User: I have a 65-residue minibinder designed against a DUF4440 domain-containing protein from Pseudomonas.

The target sequence is: MIHITEEIRSHIHDLEGRRYRAMLEGDIDTFITLSHPGLTYTHSTGVVDSLSSYVAKCMDGYYQYLNLDVPIDNIQVLGNVAIVHGRMAGEIVAGGTHKTLNNRTLSIWSSLGGEWKFLAYQPTPIK

The starting binder is: MPEWYPPFMEGLRPLLRVGKRRGNVPRAERLAKKLEELGAETARLEREAEEALAERLGISPAELR

Modelled complex:
């Protein structure tokens, strides 16, 4: 049903926003709650974190977000998979090094047991 | 195993080490427990989904793997 798909898209839009807010605010508890334990979090350097390794970095204060714009461009729902196309642009400090980000992003959400969980993230730098 | 690809459930030792280094062992232990509980619940749900699918197909769960 088109109506149900739009409700799911709206829900995913809210979840993606909550994920970014949790990241920006250092709300590690919410980030874990939103995530699938098999999360693969890819950085634009090609480094891949698991949920636990990413959480450890966050608890260690590895990331500081100075300013960040994270618009959502499109959401596609295919059964119990949702694909979010967006952007991540701004300034961060990672491991003490200042970095300018300007990425197209792909986020994957998956439904299991009636709940949508953040399963994968992969950015591509925009040149 | 490729160097860049972490296991899905890596150990929780890096998190516990960070807790000691940052002087907040109780928080690190609480977060580690939260991660373990999430993993266990998700594994249970995945097994239930596999069993339901195998039943619908008339095969054993092992045949899905």
């Amino acid at each position: 049903m088109i109506h149900i798909t739009e409700e799911i898209r709206s829900h995913i839009h809210d979840l993606e926003g909550r994920r970014y807010r949790a990241m920006l605010e250092g709300d590690i508890d919410t980030f874990i709650t939103l995530s699938h334990p098999g999360l693969t979090y890819t950085h634009s350097t090609g480094v891949v974190d698991s949920l636990s390794s990413y959480v450890a970095k966050c608890m260690d204060g590895y990331y500081q977000y100075l300013n960040l714009d994270v618009p959502i461009d499109n959401i596609q729902v295919l059964g119990n998979v949702a694909i979010v196309h967006g952007r991540m642009a701004g300034e961060i400090v990672a491991g003490g090094t200042h970095k300018t980000l300007n990425n197209r992003t792909l986020s994957i959400w998956s439904s299991l047991g009636g709940e949508w969980k953040f399963l994968a993230y992969q950015p591509t730098p925009i040149k | 195993m490729p160097e860049w690809y972490p296991p899905f459930m890596e150990g929780l030792r890096p998190l516990l080490r960070v807790g000691k280094r940052r002087g907040n062992v109780p928080r690190a232990e609480r977060l580690a427990k939260k991660l373990e509980e999430l993993g266990a619940e998700t594994a249970r749900l995945e097994r239930e989904a596999e069993e339901a699918l195998a039943e619908r197909l008339g095969i054993s769960p092992a045949e899905l793997r």

How does it sit on the target?

Model: All structures and binding outcomes here are computed predictions, not experimental measurements. The binder lays two helices against the target. On the first, Leu15 and Val18 cover a patch around target Met59, and Arg21 forms a salt bridge with target Asp60. On the second, Leu31, Lys34 and Leu35 meet the target helix carrying Ile28 and Ile32, while Leu38, Thr42, Leu45 and Glu46 run past target His36, Pro37 and Leu112. This design is the parent sequence until a trial improves on it.

User: If the binder mutation p.Val18Tyr were adopted, would it be worth keeping?

Model: No, predicted binding declines sharply. Binder Val18 rests against target Met59 and Asp60, whereas the tyrosine variant cannot be placed reliably. The ring may be too large for that space.

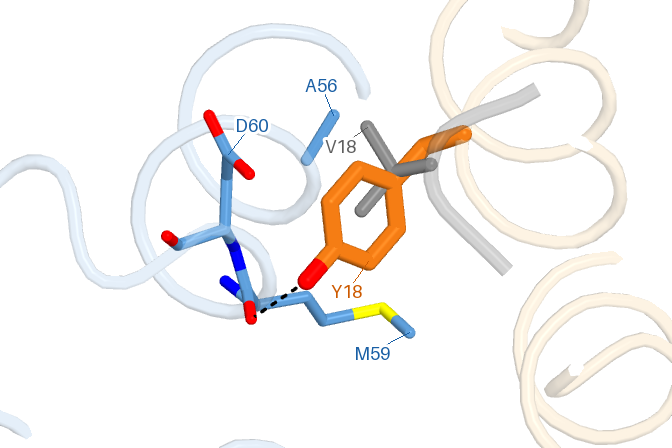
The close-up shows p.Val18Tyr by target Ala56, Met59 and Asp60, with the old side chain gray, the new one orange and target residues blue. Dashes in these pictures mark polar contacts in a single prediction; some don't hold up in repeat predictions, and the text doesn't count them.

User: If p.Trp4Ile and p.Ala28Tyr were made, would binding suffer?

Model: Yes, it is predicted to suffer greatly. In the parent sequence, Trp4 touches target Val48 and Ala28 touches target Met59. The variant has no dependable pose. Crowding at Met59 is plausible, but either mutation could be responsible.

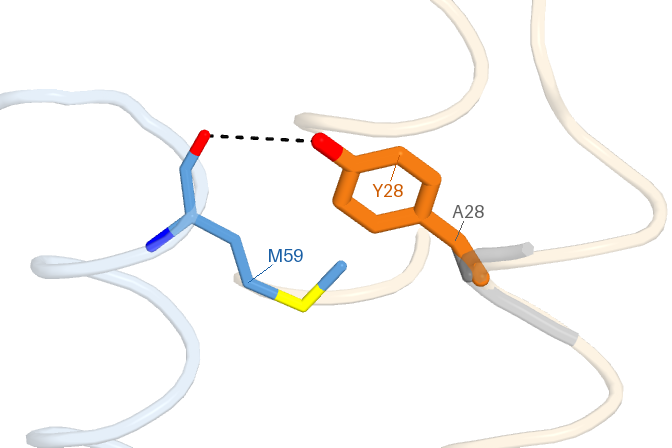
Here p.Ala28Tyr appears with target Met59.

User: What is your best estimate of whether p.Pro7Ala with p.Leu12Val strengthens, weakens or preserves binding?

Model: Strengthens, by this prediction, so both enter the parent sequence. Before and after, binder positions 7 and 12 only graze target Ser50 and Ser52, respectively. Nearby, binder Trp4 moves from target Val48 to the loop of His36, Pro37 and Gly38, and binder Pro6 leaves target Val48 and Asp49. The pair may let the start of the helix settle differently.

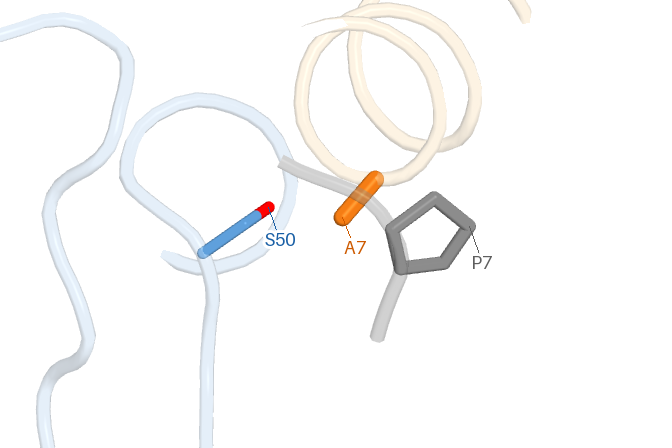
This view shows p.Pro7Ala beside target Ser50.

User: What's the effect of p.Pro61Val on binding?

Model: Neutral, as modelled, and it is not kept. Neither residue at this binder loop position makes lasting contact with the target.

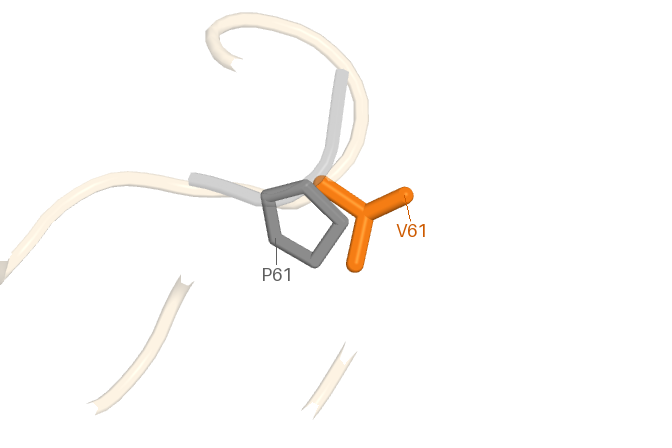
No target residue is near enough to draw beside p.Pro61Val.

User: Would p.Phe8Tyr with p.Leu31Phe be worth keeping?

Model: No, predicted binding declines. Binder residue 8 stays against target Pro37 but loses its backbone hydrogen bond to target Ser52, which bonds with binder Gly11 instead. Binder Phe31 extends from target Ile28 to Asp29, Ile32 and Met59. However, binder Leu15 loses target Met59, and binder Trp4 loses target His36 and Gly38, so the local gain seems to come at a wider cost.

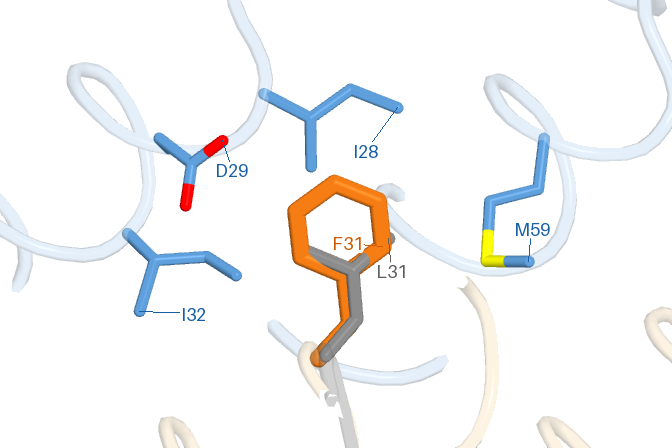
Target Ile28, Asp29, Ile32 and Met59 are drawn around p.Leu31Phe.

User: Would binding suffer with p.Gly39Asp and p.Ala49Ile?

Model: Yes, severely, by the prediction. Old and new residues at these second-helix positions merely brush target Pro37 and Leu112, respectively. Despite gains elsewhere, including a salt bridge from binder Lys34 to target Asp29, binder Thr42 and Glu46 lose target His36, and binder Leu35 loses target Val55. The larger side chains may shift the helix.

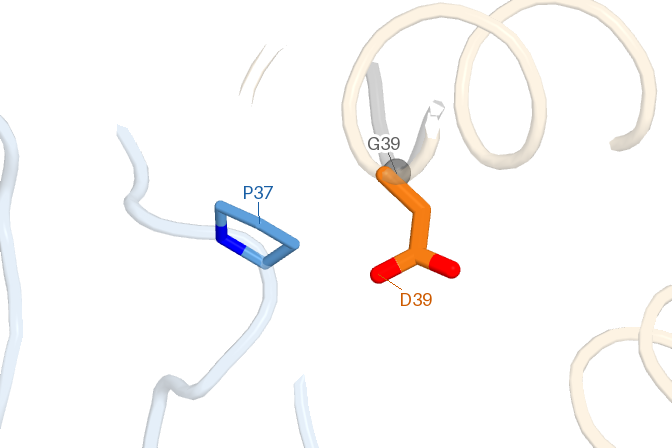
Here p.Gly39Asp appears with target Pro37.

User: Do you estimate that p.Leu38Val with p.Glu46Arg strengthens, weakens or preserves binding?

Model: Weakens it greatly, by this prediction. Binder Val38 retains leucine's contact with target Pro37. Binder Glu46 hydrogen-bonds to target His36 and lies against Leu112, while arginine loses the bond and hardly reaches that leucine. Replacing an acceptor with a positive donor could explain the result, though the valine may contribute.

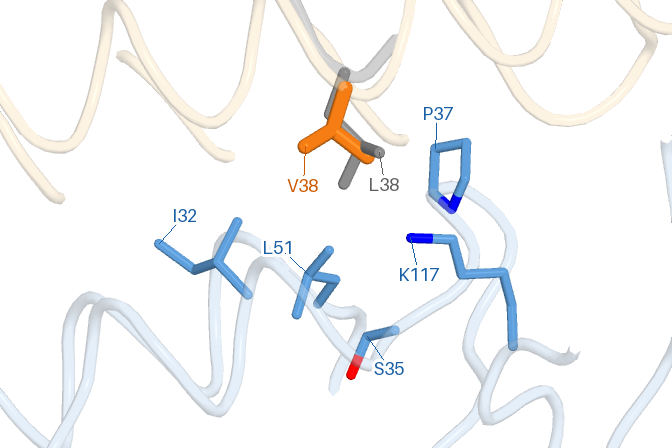
This view shows p.Leu38Val with target Ile32, Ser35, Pro37, Leu51 and Lys117.

User: What's the effect of p.Arg21Tyr with p.Leu35Val?

Model: Negative, with a large predicted drop. In the parent sequence, Arg21 pairs with target Asp60, and Leu35 nestles among target Ile32, Leu51, Ser52 and Val55. Tyrosine lacks the charge and valine has less reach, but without a trustworthy pose these explanations remain guesses.

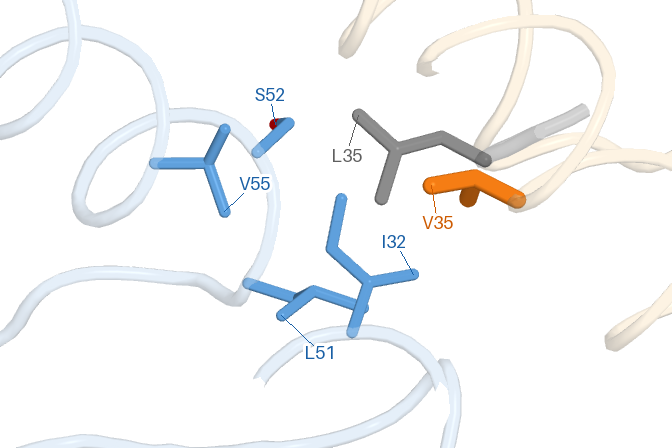
Target Ile32, Leu51, Ser52 and Val55 are drawn around p.Leu35Val.

User: If p.Glu36Met were adopted, would it be worth keeping?

Model: Yes, predicted binding improves, and it joins the parent sequence. Neither residue at this second-helix position holds a contact with the target. Elsewhere, binder Arg22 gains a salt bridge to target Asp60 and a hydrogen bond to its backbone. The benefit appears indirect, and the contacts do not show how it arises.

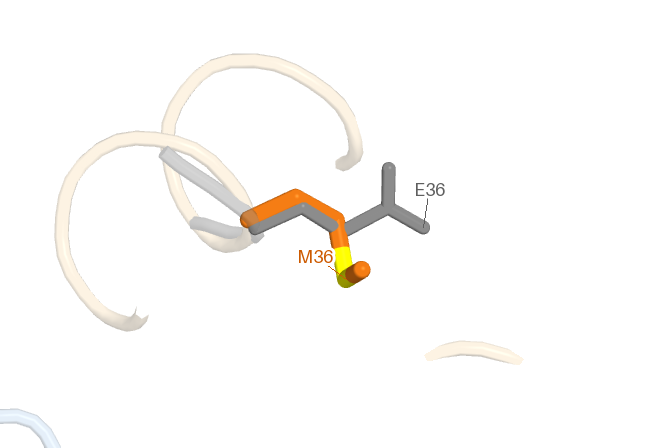
The view of p.Glu36Met has no target residue within drawing range.

User: If p.Asn24Met were made, would binding suffer?

Model: Yes, it is expected to suffer. Asn24, in the loop between the binder's helices, lies against target Met59, while methionine only skims Met59 and Asp60. Binder Leu31 gains target Met59, but target Asp60 loses its contact with binder Val18 and its backbone bond to binder Arg22, and binder Leu15 leaves target Val55. Compact asparagine may suit this turn better.

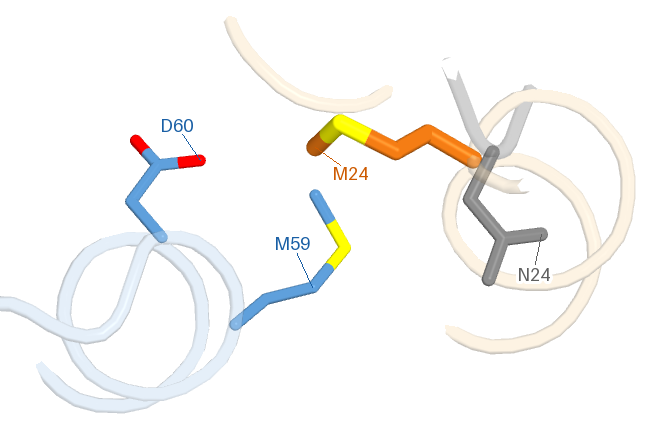
Here p.Asn24Met appears with target Met59 and Asp60.

User: What is your estimate for p.Trp4Tyr with p.Leu45Ala?

Model: Predicted binding weakens greatly. Binder Trp4 covers target His36, Pro37 and Gly38, whereas tyrosine finds no stable contact. Shortening binder Leu45 keeps target Leu112 but gives up Gly113, and binder Leu35 loses target Val55. Both mutations remove nonpolar surface, so both may matter.

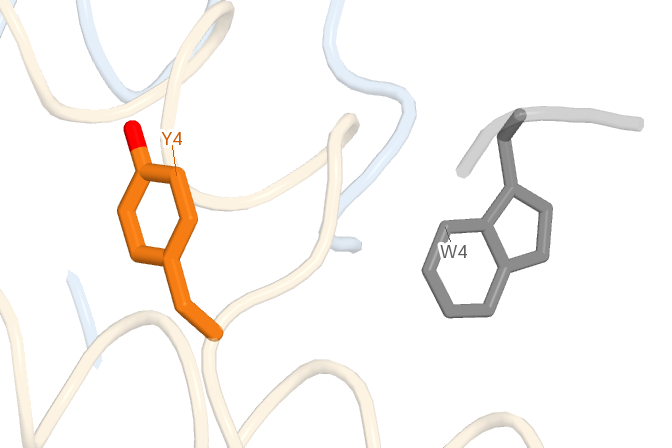
For p.Trp4Tyr, the old binder is overlaid on the new pose, with no target residue close enough to draw.

User: And the effect of p.Leu15Ala with p.Lys34Val?

Model: Negative, and strongly so in the prediction. Binder Leu15 spans target Val55, Ala56 and Met59, but alanine reaches only Ala56. Binder Lys34 lies along target Asp29 and Ile32 and hydrogen-bonds to Thr33, while valine just grazes Ile32. Both replacements are probably too short, though their effects cannot be separated.

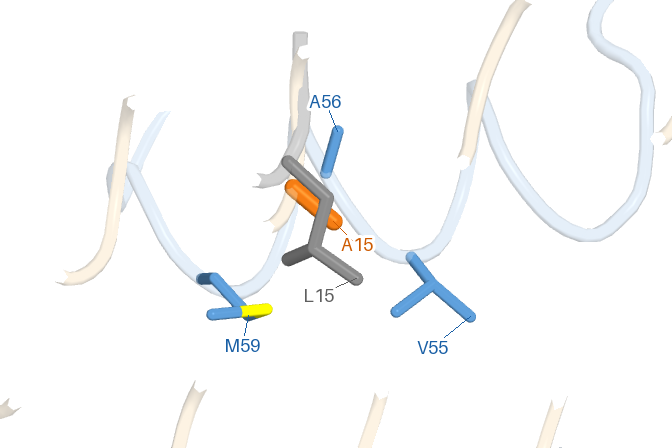
This view shows p.Leu15Ala with target Val55, Ala56 and Met59.

User: Would p.Trp4Tyr be worth keeping alongside p.Leu15Tyr?

Model: No, modelled binding falls steeply. Binder Tyr4 again lets go of the target loop, and binder Tyr15 keeps target Val55 and Ala56 but loses Met59. Target Ser52 also loses its contacts with binder Phe8 and Leu35. Two large drops with Tyr4 cast suspicion on it, although neither trial isolates it.

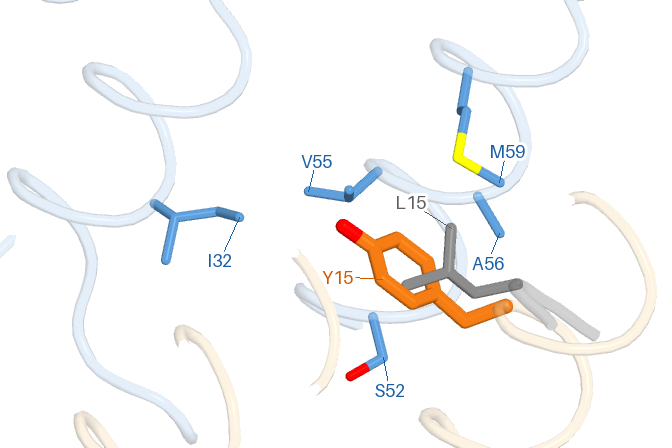
Target Ile32, Ser52, Val55, Ala56 and Met59 are drawn around p.Leu15Tyr.

User: Would binding suffer with p.Glu55Arg?

Model: No, it is predicted to hold steady, and the parent sequence stays. Neither side chain, late in the second helix, engages the target consistently, which probably explains why reversing the charge matters little.

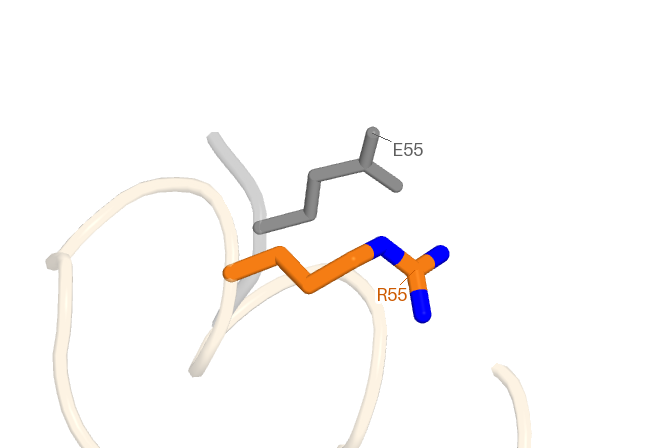
No target residue lies close enough to appear with p.Glu55Arg.

User: Would you expect p.Arg13Glu with p.Pro14Met to strengthen, weaken or preserve binding?

Model: Strengthen, as computed, and both are carried forward. Binder residue 13 has no lasting target contact in either form. Binder Pro14 hardly reaches target Ala56, whereas methionine lies across Ser53, Ala56 and Lys57. Binder Phe8 also adds packing against target Ser52. A longer side chain and the removal of a proline from the helix are plausible benefits, but a role for the charge reversal cannot be excluded.

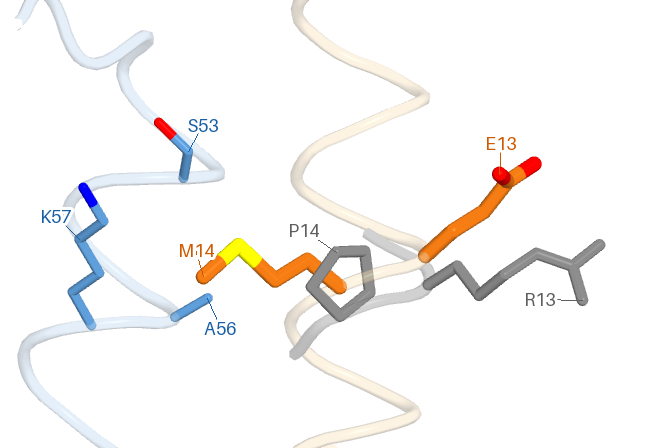
Here p.Pro14Met and p.Arg13Glu appear with target Ser53, Ala56 and Lys57.

User: What's the effect of p.Arg30Asn with p.Leu31Tyr?

Model: Neutral, by the prediction, so neither is kept. Binder residue 30 gives up its salt bridge to target Asp29. Binder Tyr31 keeps leucine's contacts with target Ile28 and Met59 and adds Ile32 and Val55. The changes may offset each other, or each may matter little.

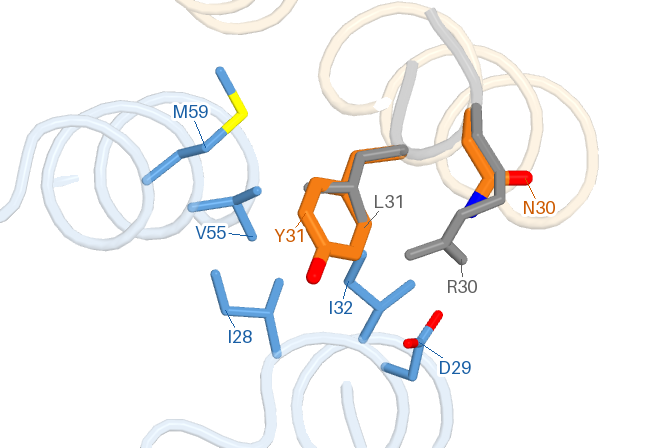
This view shows p.Leu31Tyr and p.Arg30Asn with target Ile28, Asp29, Ile32, Val55 and Met59.

User: Would p.Leu31Tyr alone be worth keeping?

Model: Not especially; predicted binding barely changes. Here tyrosine meets target Ile28 and Met59 just as leucine does, while binder Ala28 loses target Met59. The similar outcomes with and without binder Arg30 suggest that its salt bridge is dispensable, at least beside Tyr31.

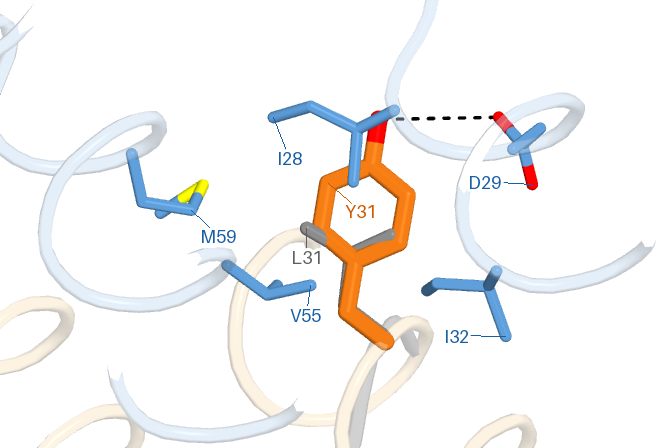
Target Ile28, Asp29, Ile32, Val55 and Met59 are drawn around p.Leu31Tyr.

User: If p.Val25Ala and p.Gly39Ala were made, would binding suffer?

Model: No, it is expected to hold steady, and the parent sequence is unchanged. As before, binder residue 25 has no stable target contact and residue 39 only brushes target Pro37. Binder Arg22 adds packing against target Asp60, while binder Leu35 loses target Val55. That same loss accompanies several large drops, so it is unlikely to explain them alone.

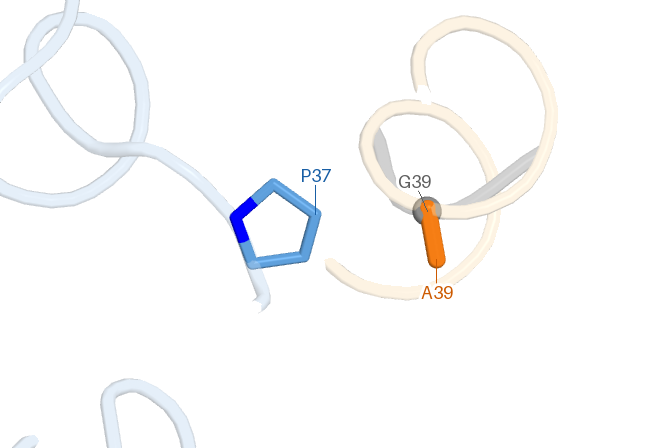
Here p.Gly39Ala appears with target Pro37.

User: Which design is best overall?

Model: The one carrying p.Pro7Ala, p.Leu12Val, p.Arg13Glu, p.Pro14Met and p.Glu36Met. Its predicted binding is far better than the starting design's, and its interface is modelled with confidence.

Its sequence is: MPEWYPAFMEGVEMLLRVGKRRGNVPRAERLAKKLMELGAETARLEREAEEALAERLGISPAELR

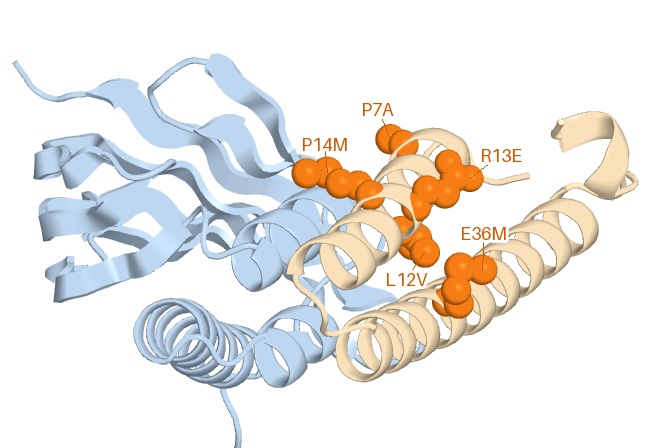
The whole complex shows the target in pale blue and the binder in pale orange, with side chains that differ from the start as orange spheres.

User: What does this target want from a binder?

Model: The predictions favor well-fitted nonpolar side chains bordered by polar contacts, though much of the evidence comes from paired mutations. On the binder's first helix, that means tryptophan at 4 against the target's Pro37 loop, phenylalanine at 8 by target Ser52, and methionine at 14, leucine at 15 and compact valine at 18 along the target helix from Ser53 to Asp60. Binder arginines at 21 and 22 pair with target Asp60, and asparagine suits loop position 24.

On the second helix, they favor leucines at 35, 38 and 45, a long lysine at 34 reaching target Thr33, and glutamate at 46 bonding to target His36. Binder position 31 accepts leucine or tyrosine. Methionine at 36, and alanine at 7 paired with valine at 12, seem to help indirectly.

The predictions argue against tyrosine at binder position 18 and methionine at 24. Less certainly, they disfavor replacing binder Trp4, putting bulky rings at 15 or 28, shortening the interface leucines, and giving up the polar contacts with target His36 and Asp60.